# Side-chain swaps in a nanobody against mannose-6-phosphate isomerase

The target is a bacterial mannose-6-phosphate isomerase.

Target sequence: MISGRRGCSFFTPVNYSQQLAYMHHPVGKIIESHLHEPVPREVIYTQEVLLVKRGKLRVDFYDDSQRFLESRILSGGDVILLASGGHGFEVLEEVEMIEVKQGPYAGDQDKTRFNGVSTEDGN

Starting nanobody, numbered sequentially along the chain: QVQLVESGGGSVQAGGSLRLSCAASGSTSIILVMGWFRQAPGKEREGVAALITAIGTTYYADSVKGRFTVSLDNAKNTVYLQMNSLKPEDTALYYCAASGILIISKEHLQPYLYWGQGTQVTVSA

Computed backbone of the complex, before any changes:
Amino acid sequence: MISGRRGCSFFTPVNYSQQLAYMHHPVGKIIESHLHEPVPREVIYTQEVLLVKRGKLRVDFYDDSQRFLESRILSGGDVILLASGGHGFEVLEEVEMIEVKQGPYAGDQDKTRFNGVSTEDGN
Amino acid sequence: QVQLVESGGGSVQAGGSLRLSCAASGSTSIILVMGWFRQAPGKEREGVAALITAIGTTYYADSVKGRFTVSLDNAKNTVYLQMNSLKPEDTALYYCAASGILIISKEHLQPYLYWGQGTQVTVSA
Repeated sequence: MISGRRGCSFFTPVNYSQQLAYMHHPVGKIIESHLHEPVPREVIYTQEVLLVKRGKLRVDFYDDSQRFLESRILSGGDVILLASGGHGFEVLEEVEMIEVKQGPYAGDQDKTRFNGVSTEDGN
Repeated sequence: QVQLVESGGGSVQAGGSLRLSCAASGSTSIILVMGWFRQAPGKEREGVAALITAIGTTYYADSVKGRFTVSLDNAKNTVYLQMNSLKPEDTALYYCAASGILIISKEHLQPYLYWGQGTQVTVSA
């Protein structure tokens, strides 16, 4: 069980351009004031985090050859980091979610689309 | 593109030990989670152990807690499963798996994108 661990736990390797951590601090904990200086970085991969606030979202996972592997249904309070493989979504119950995604925004230049299990029939 | 190759399987008497290895190659820097699964004849595949690579946090199935230990050698991109106090019911084909997907949830087990071919472990009474 990842949630509930005290302190700060980074789930991402230090060289990921998208970092994800879990934090659980008691009342009175102080995080020292700081600011971040600009640092040049090279970014190659588009990685993304979804935080589901409410609703139900089916996520379908594919390997690097676009072969379907399995699905999960995410609901309120769930967080997912997508850093490899392919994926598709279907909204099963009206969803509110927040997406944090590697920038700058590249339009469709950073993806390959394919037919998956979530293909709508056009109705 | 991540490839996983397991090794270290074999036959052992009950009470014995084995160490499985899983060497990862290809785009290994994307791996967030590595795990071990097993499938006995006539049974569904089940999770055995998992490790979050960045922080070294480990998880175990109840049936193997205290007997099995998963560990990672980052320099070799190799995860190990040390299996002690082996029982006949541990007999199975053991798979290494990896993923660049992480779900933080109370309810969901992790999905795995990359799978090895498996290595057989046989424990005789």

Every structure here, and every gain, loss or lack of change in binding, is computed rather than measured.

## Ile55Asp + Ile101Tyr

As long as it includes Ile55Asp + Ile101Tyr, the nanobody is predicted to bind far more weakly than the start. Its Ile55, in CDR2, normally rests on target Phe10 and Phe11, and Ile101, in CDR3, sits against target Phe61, Ile80 and Leu82. The candidate cannot be placed reliably, but a charge on one greasy patch and a bulky ring on the other could both be costly. The start remains the working design.

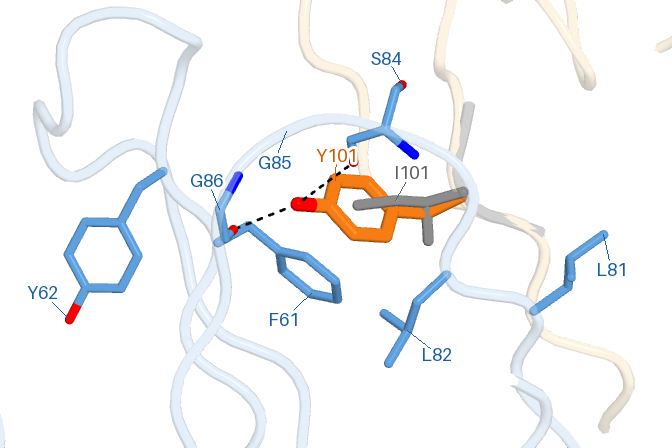
Ile101Tyr near target Phe61, Leu81 and Leu82, with the old side chain gray, the new one orange and target residues blue. Here and below, any dashes link polar atoms that lie close in one sampled model; the text goes by what most predictions agree on, which may be fewer bonds.

## Ile52Thr + Tyr114His

This candidate carries Ile52Thr + Tyr114His and is expected to underperform the working design. Binder Ile52 ordinarily touches target Ile2 and Phe11, while binder Tyr114 hydrogen-bonds to target Ser84. Threonine offers less nonpolar surface and histidine has a shorter reach, though without a trustworthy model either explanation is a guess. Neither swap is kept.

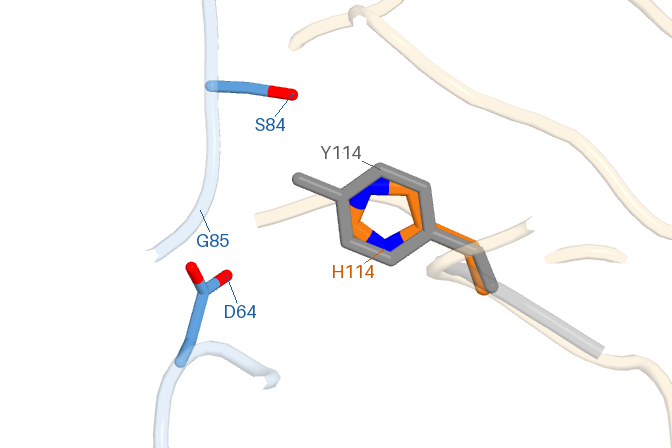
Tyr114His beside target Asp64, Ser84 and Gly85.

## Ile104Asn + Tyr112Phe

Introduced into CDR3, Ile104Asn + Tyr112Phe lowers predicted affinity and is dropped. In the working design, Ile104 pairs its backbone with target Val79 and lays its side chain on that residue and Phe11, whereas binder Tyr112 only grazes the target. No dependable structure emerges, but a polar amide in place of Ile104 is the likelier cause.

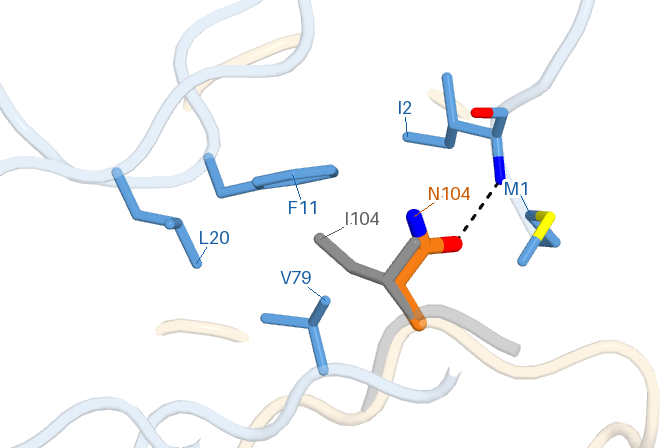
Ile104Asn among target Ile2, Phe11 and Val79.

## Ser29Asn + Gly100Leu

Ser29Asn + Gly100Leu seems to diminish computed affinity sharply, so the working design stands. Binder Ser29 lies at the fringe, but Gly100 makes backbone hydrogen bonds with target Ala83 and Ser84. Leucine may disturb that close approach with no polar side chain to compensate, although how this candidate sits is unresolved.

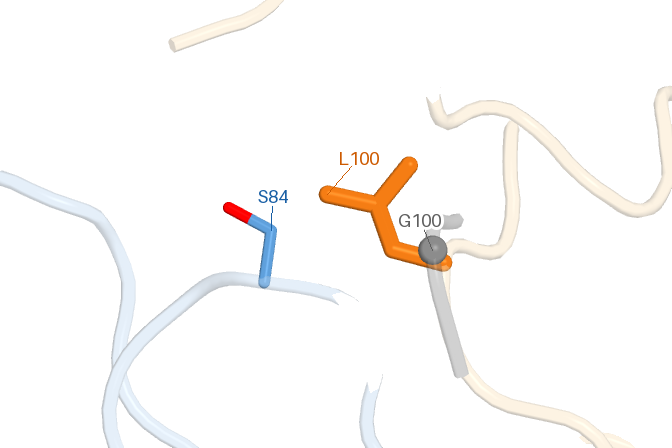
Gly100Leu next to target Ser84.

## Ile103Leu + Ile104Asn + Lys106Val

With Ile103Leu + Ile104Asn + Lys106Val included, predicted binding falls far below that of the working design. Before the swaps, binder Ile103 fits against target Arg72, Leu74 and Ile80, and binder Lys106 leans on target Met1. Asparagine at 104 again accompanies a loss, but with no credible complex and no swap tested alone, the blame cannot be divided. All are discarded.

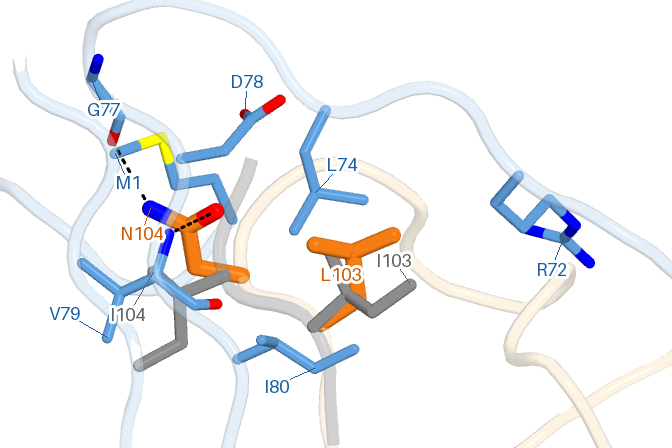
Ile104Asn and Ile103Leu with target Arg72, Leu74, Val79 and Ile80.

## Leu32Ile + Leu109Lys

Here the binder carries Leu32Ile + Leu109Lys and outperforms the working design in predicted binding. In CDR1, Ile32 keeps leucine's contacts with target Thr12 and Tyr16 but trades Leu81 for Phe11. Binder Lys109 preserves the backbone hydrogen bond to target Arg72. Isoleucine's branching may suit the target loop, and lysine may be more comfortable where leucine has no steady packing partner. Both swaps enter the working design.

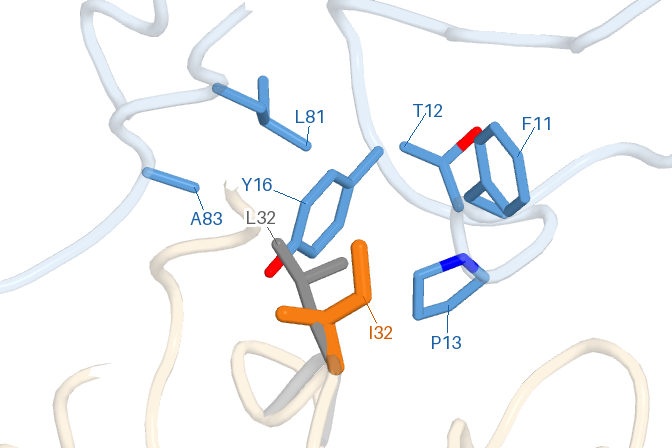
Leu32Ile among target Phe11, Thr12, Tyr16 and Leu81.

## Tyr59Ala + Pro111Val

Added to that design, Tyr59Ala + Pro111Val gives an improved computed affinity, and both swaps are carried forward. Binder Ala59 still touches target Met1, suggesting that the ring is dispensable. Binder Val111 retains proline's contacts with target Phe61 and Glu70 and adds Arg72, which may help.

Nearby, binder His108 settles against target Arg72 but loses a hydrogen bond to Asp78, and binder Ile103 draws away from target Arg72 and Leu74.

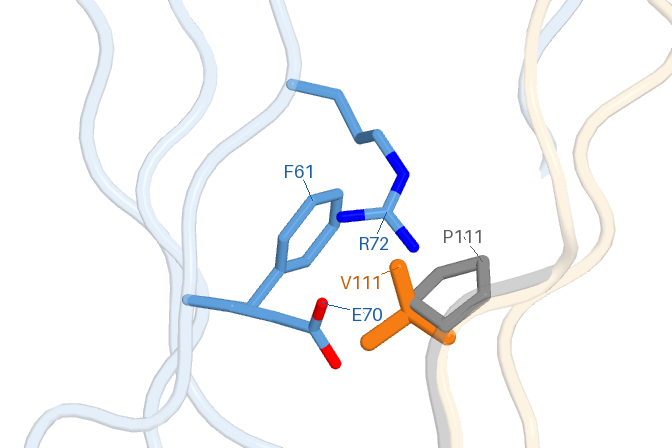
Pro111Val against target Phe61, Glu70 and Arg72.

## Ser29Ile + Leu102Val + Lys109Asn

Ser29Ile + Leu102Val + Lys109Asn appears to weaken modelled binding and is set aside. Binder Ile29 picks up target Asn15, Tyr16 and Tyr45, and binder Val102 keeps target Phe11 while adding packing to its backbone bond with Leu81. However, binder Asn109 lacks the backbone bond to target Arg72, binder Ala54 and Ile55 leave target Phe11, and binder Gly100 loses its backbone pairing with target Ser84. These scattered losses probably outweigh the new contacts.

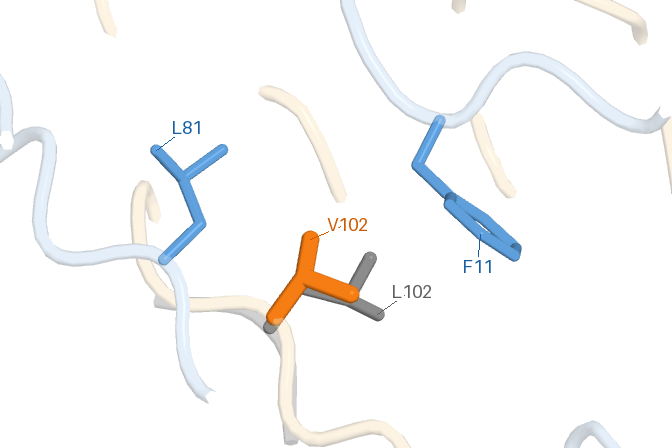
Leu102Val with target Phe11 and Leu81.

## Gly100Gln + Leu102Tyr

When Gly100Gln + Leu102Tyr is added, the binder is expected to hold the target less well than the working design. Its Gln100 lies against target Ala83 and Ser84, replacing glycine's backbone bonds with a side-chain bond to the Ser84 backbone. Its Tyr102 keeps leucine's contacts with target Phe11 and Leu81.

The cost may arise further along CDR3. Although Ile103 regains target Arg72 and Leu74, binder Ile104 stops packing against target Val79, and binder His108 loses target Arg72 and Ile73. This candidate is not adopted.

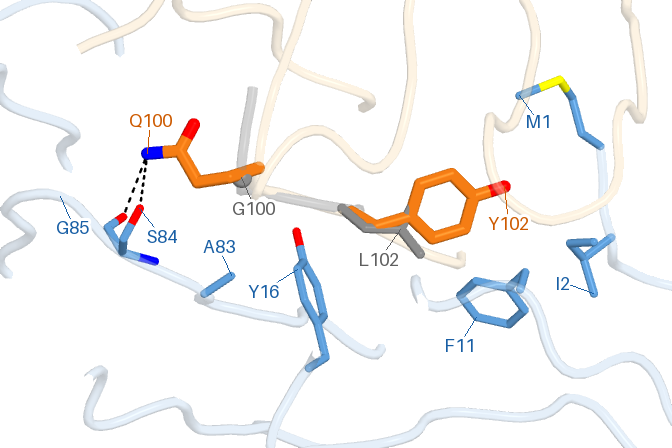
Gly100Gln and Leu102Tyr near target Phe11, Ala83 and Ser84.

## Gly100Gln + Leu102Tyr + His108Pro

This version carries Gly100Gln + Leu102Tyr + His108Pro and is predicted to outbind the working design, which it replaces. Binder Gln100 behaves as before, Tyr102 now also reaches target Ile2, and binder Ile30 shifts its packing from target Ser84 to Tyr16 and Ala83.

Only His108Pro separates this candidate from the previous one, so it accounts for the turnaround in this background. Yet Pro108 makes no lasting contact with the target. Proline restricts the backbone, and may favor a loop shape that accommodates the other two swaps.

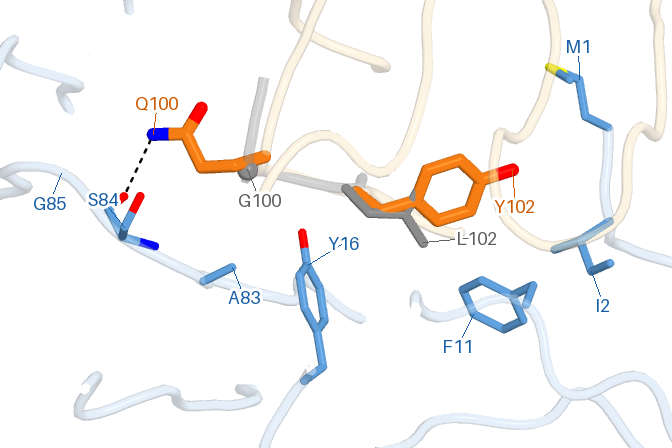
Gly100Gln and Leu102Tyr with target Ile2, Phe11, Ala83 and Ser84.

## Ile30Ser + Ile31Thr + Val33Ala

Introduced into CDR1, Ile30Ser + Ile31Thr + Val33Ala severely compromises predicted affinity and is rejected. Binder Ser30 keeps the backbone bond to target Tyr16 and touches Pro13, but gives up isoleucine's packing with Tyr16, Tyr45 and Ala83. Binder Ile32 also loses target Phe11, Thr12 and Pro13. Positions 31 and 33 hardly meet the target, though they may support the loop. Stripping nonpolar bulk from CDR1 plausibly loosens this whole edge.

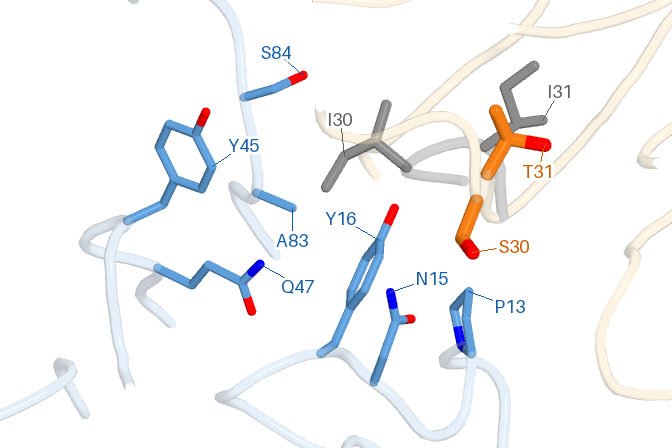
Ile30Ser and Ile31Thr near target Pro13, Tyr16, Tyr45 and Ala83.

## Ile104Phe + Leu113Phe

Ile104Phe + Leu113Phe seems to cut computed affinity greatly, and neither swap is retained. Binder Phe104 still pairs with the backbone of target Val79, but its ring meets Tyr22 instead of Ile2 and Phe11. Binder Phe113 touches target Phe61 and Leu69 just as leucine does. Binder Ile30 and Ile32 lose contacts too, suggesting that the extra bulk shifts the nanobody on its site.

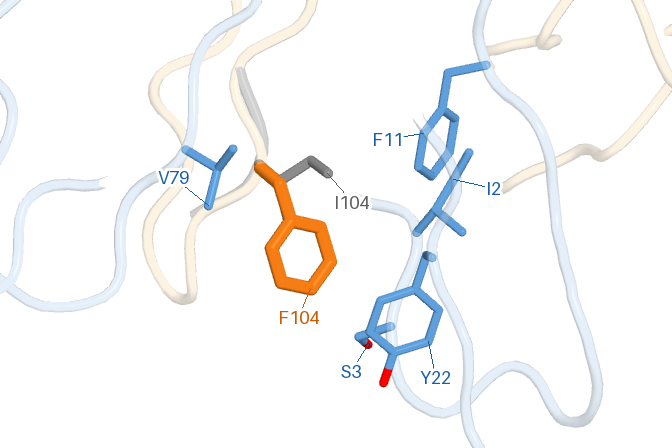
Ile104Phe among target Ile2, Phe11, Tyr22 and Val79.

## Gln100Phe + Ile103Tyr

As long as Gln100Phe + Ile103Tyr is present, predicted binding trails far behind the working design, which stays unchanged. Phenylalanine cannot reproduce the hydrogen bond from binder Gln100 to target Ser84, and tyrosine may be too large for isoleucine's place against target Arg72, Leu74 and Ile80. Both ideas rest on the old contacts, since the new arrangement is uncertain.

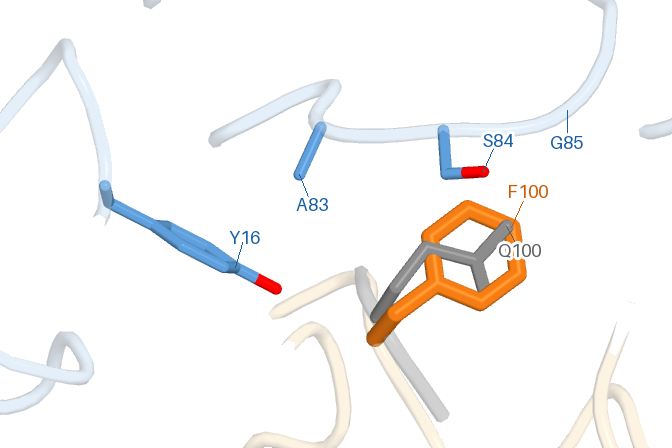
Gln100Phe beside target Tyr16, Ala83 and Ser84.

## Ser105Ile + Gln110Tyr

Carrying Ser105Ile + Gln110Tyr, this candidate is expected to bind much less well and is passed over. Binder Ser105 hydrogen-bonds to target Asp78, so isoleucine would put hydrocarbon beside a carboxylate. Binder Gln110 holds target Arg72 through its backbone, which tyrosine could in principle also do. That points toward position 105, but there is no convincing model to confirm it.

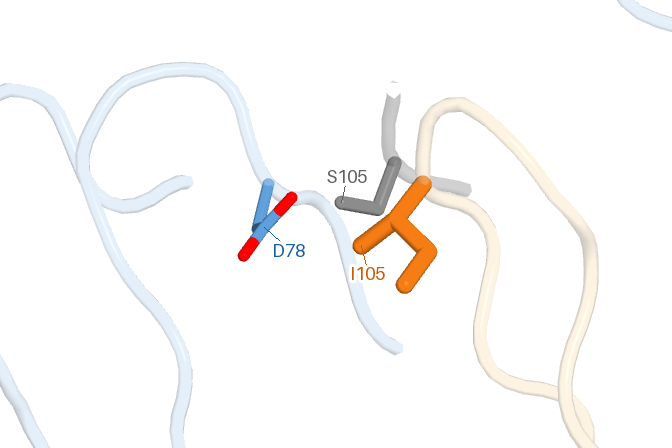
Ser105Ile next to target Asp78.

## Ser29Thr + Lys109Tyr

Built into the binder, Ser29Thr + Lys109Tyr gives a much poorer predicted affinity and is not kept. In the working design, Ser29 remains peripheral, but Lys109 now forms a salt bridge with target Asp78 and hydrogen bonds to Ser75 and the Ile73 backbone, besides its backbone bond to Arg72. The candidate has no well-defined placement, but losing the charged amine that serves this polar cluster is a reasonable explanation.

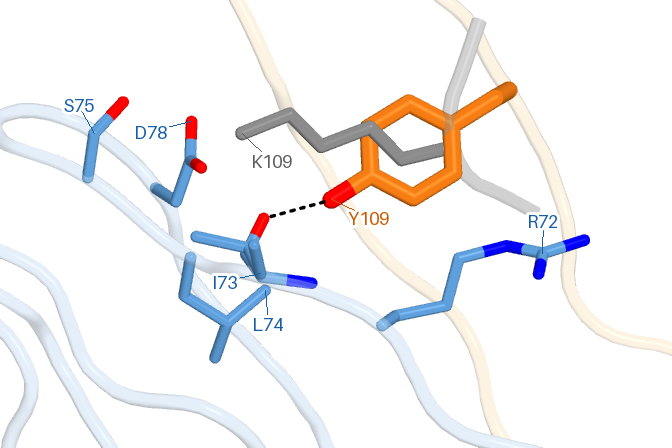
Lys109Tyr near target Arg72, Ile73, Ser75 and Asp78.

## Ser105Tyr + Leu113Glu

Ser105Tyr + Leu113Glu appears to reduce modelled affinity steeply and is also discarded. Tyrosine may be too long to make serine's bond to target Asp78. Glutamate would bring a charge to where binder Leu113 covers target Phe61 and Leu69. The complex is too uncertain to tell which matters more.

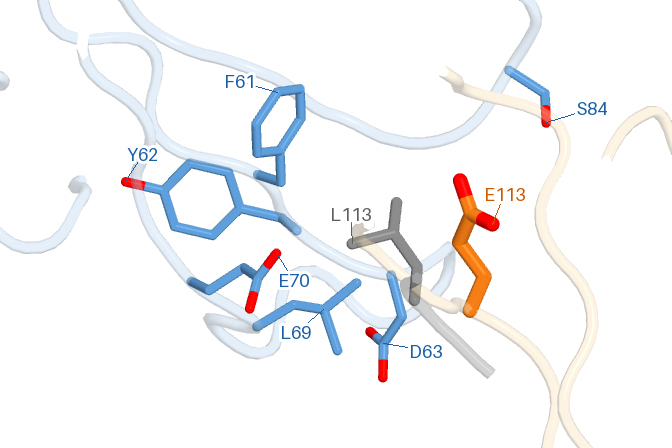
Leu113Glu beside target Phe61, Leu69 and Glu70.

## Leu32Ile + Tyr59Ala + Gly100Gln + Leu102Tyr + His108Pro + Leu109Lys + Pro111Val

The best design overall combines these swaps. It is predicted to bind far better than the start, with moderate confidence in the modelled interface.

Final sequence: QVQLVESGGGSVQAGGSLRLSCAASGSTSIIIVMGWFRQAPGKEREGVAALITAIGTTAYADSVKGRFTVSLDNAKNTVYLQMNSLKPEDTALYYCAASQIYIISKEPKQVYLYWGQGTQVTVSA

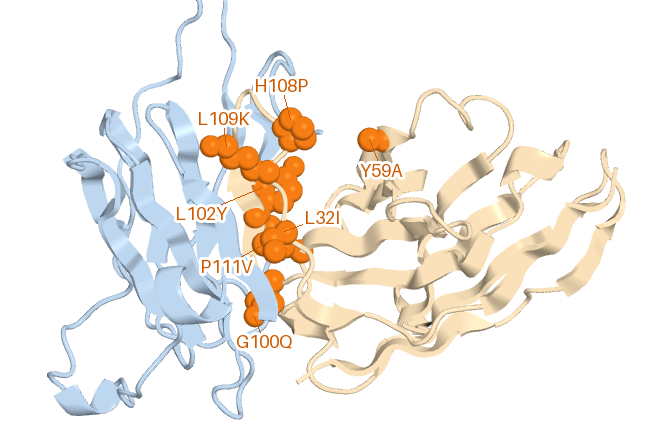
The final complex, with the target pale blue, the binder pale orange and side chains that differ from the start as orange spheres.

## What this target wants from a binder

The predictions favor a hydrophobic CDR3 stretch whose backbone, at positions 102 and 104, pairs with target Leu81 and Val79. On one side, binder Ile101 and Ile103, with Val111 and Leu113, cover the surface around target Phe61 and Ile80. On the other, binder Tyr102 and Ile104 join Ile32, Ile52 and Ile55 around target Phe11, while binder Ile30 extends the nonpolar contact to target Tyr16.

At the edges, the favored partners are polar: a small hydroxyl at 105 and a lysine at 109 for target Asp78, and a hydrogen bond from position 100 to target Ser84. Gln100 and Tyr102 come out ahead only when accompanied by Pro108, and alanine suffices at 59.

The predictions disfavor charged or polar replacements for the interface isoleucines and Leu113, aromatic rings at 100, 101, 103 or 104, bulk at 105, and removal of Lys109. Because these swaps come in groups, each warning about a single position remains an inference.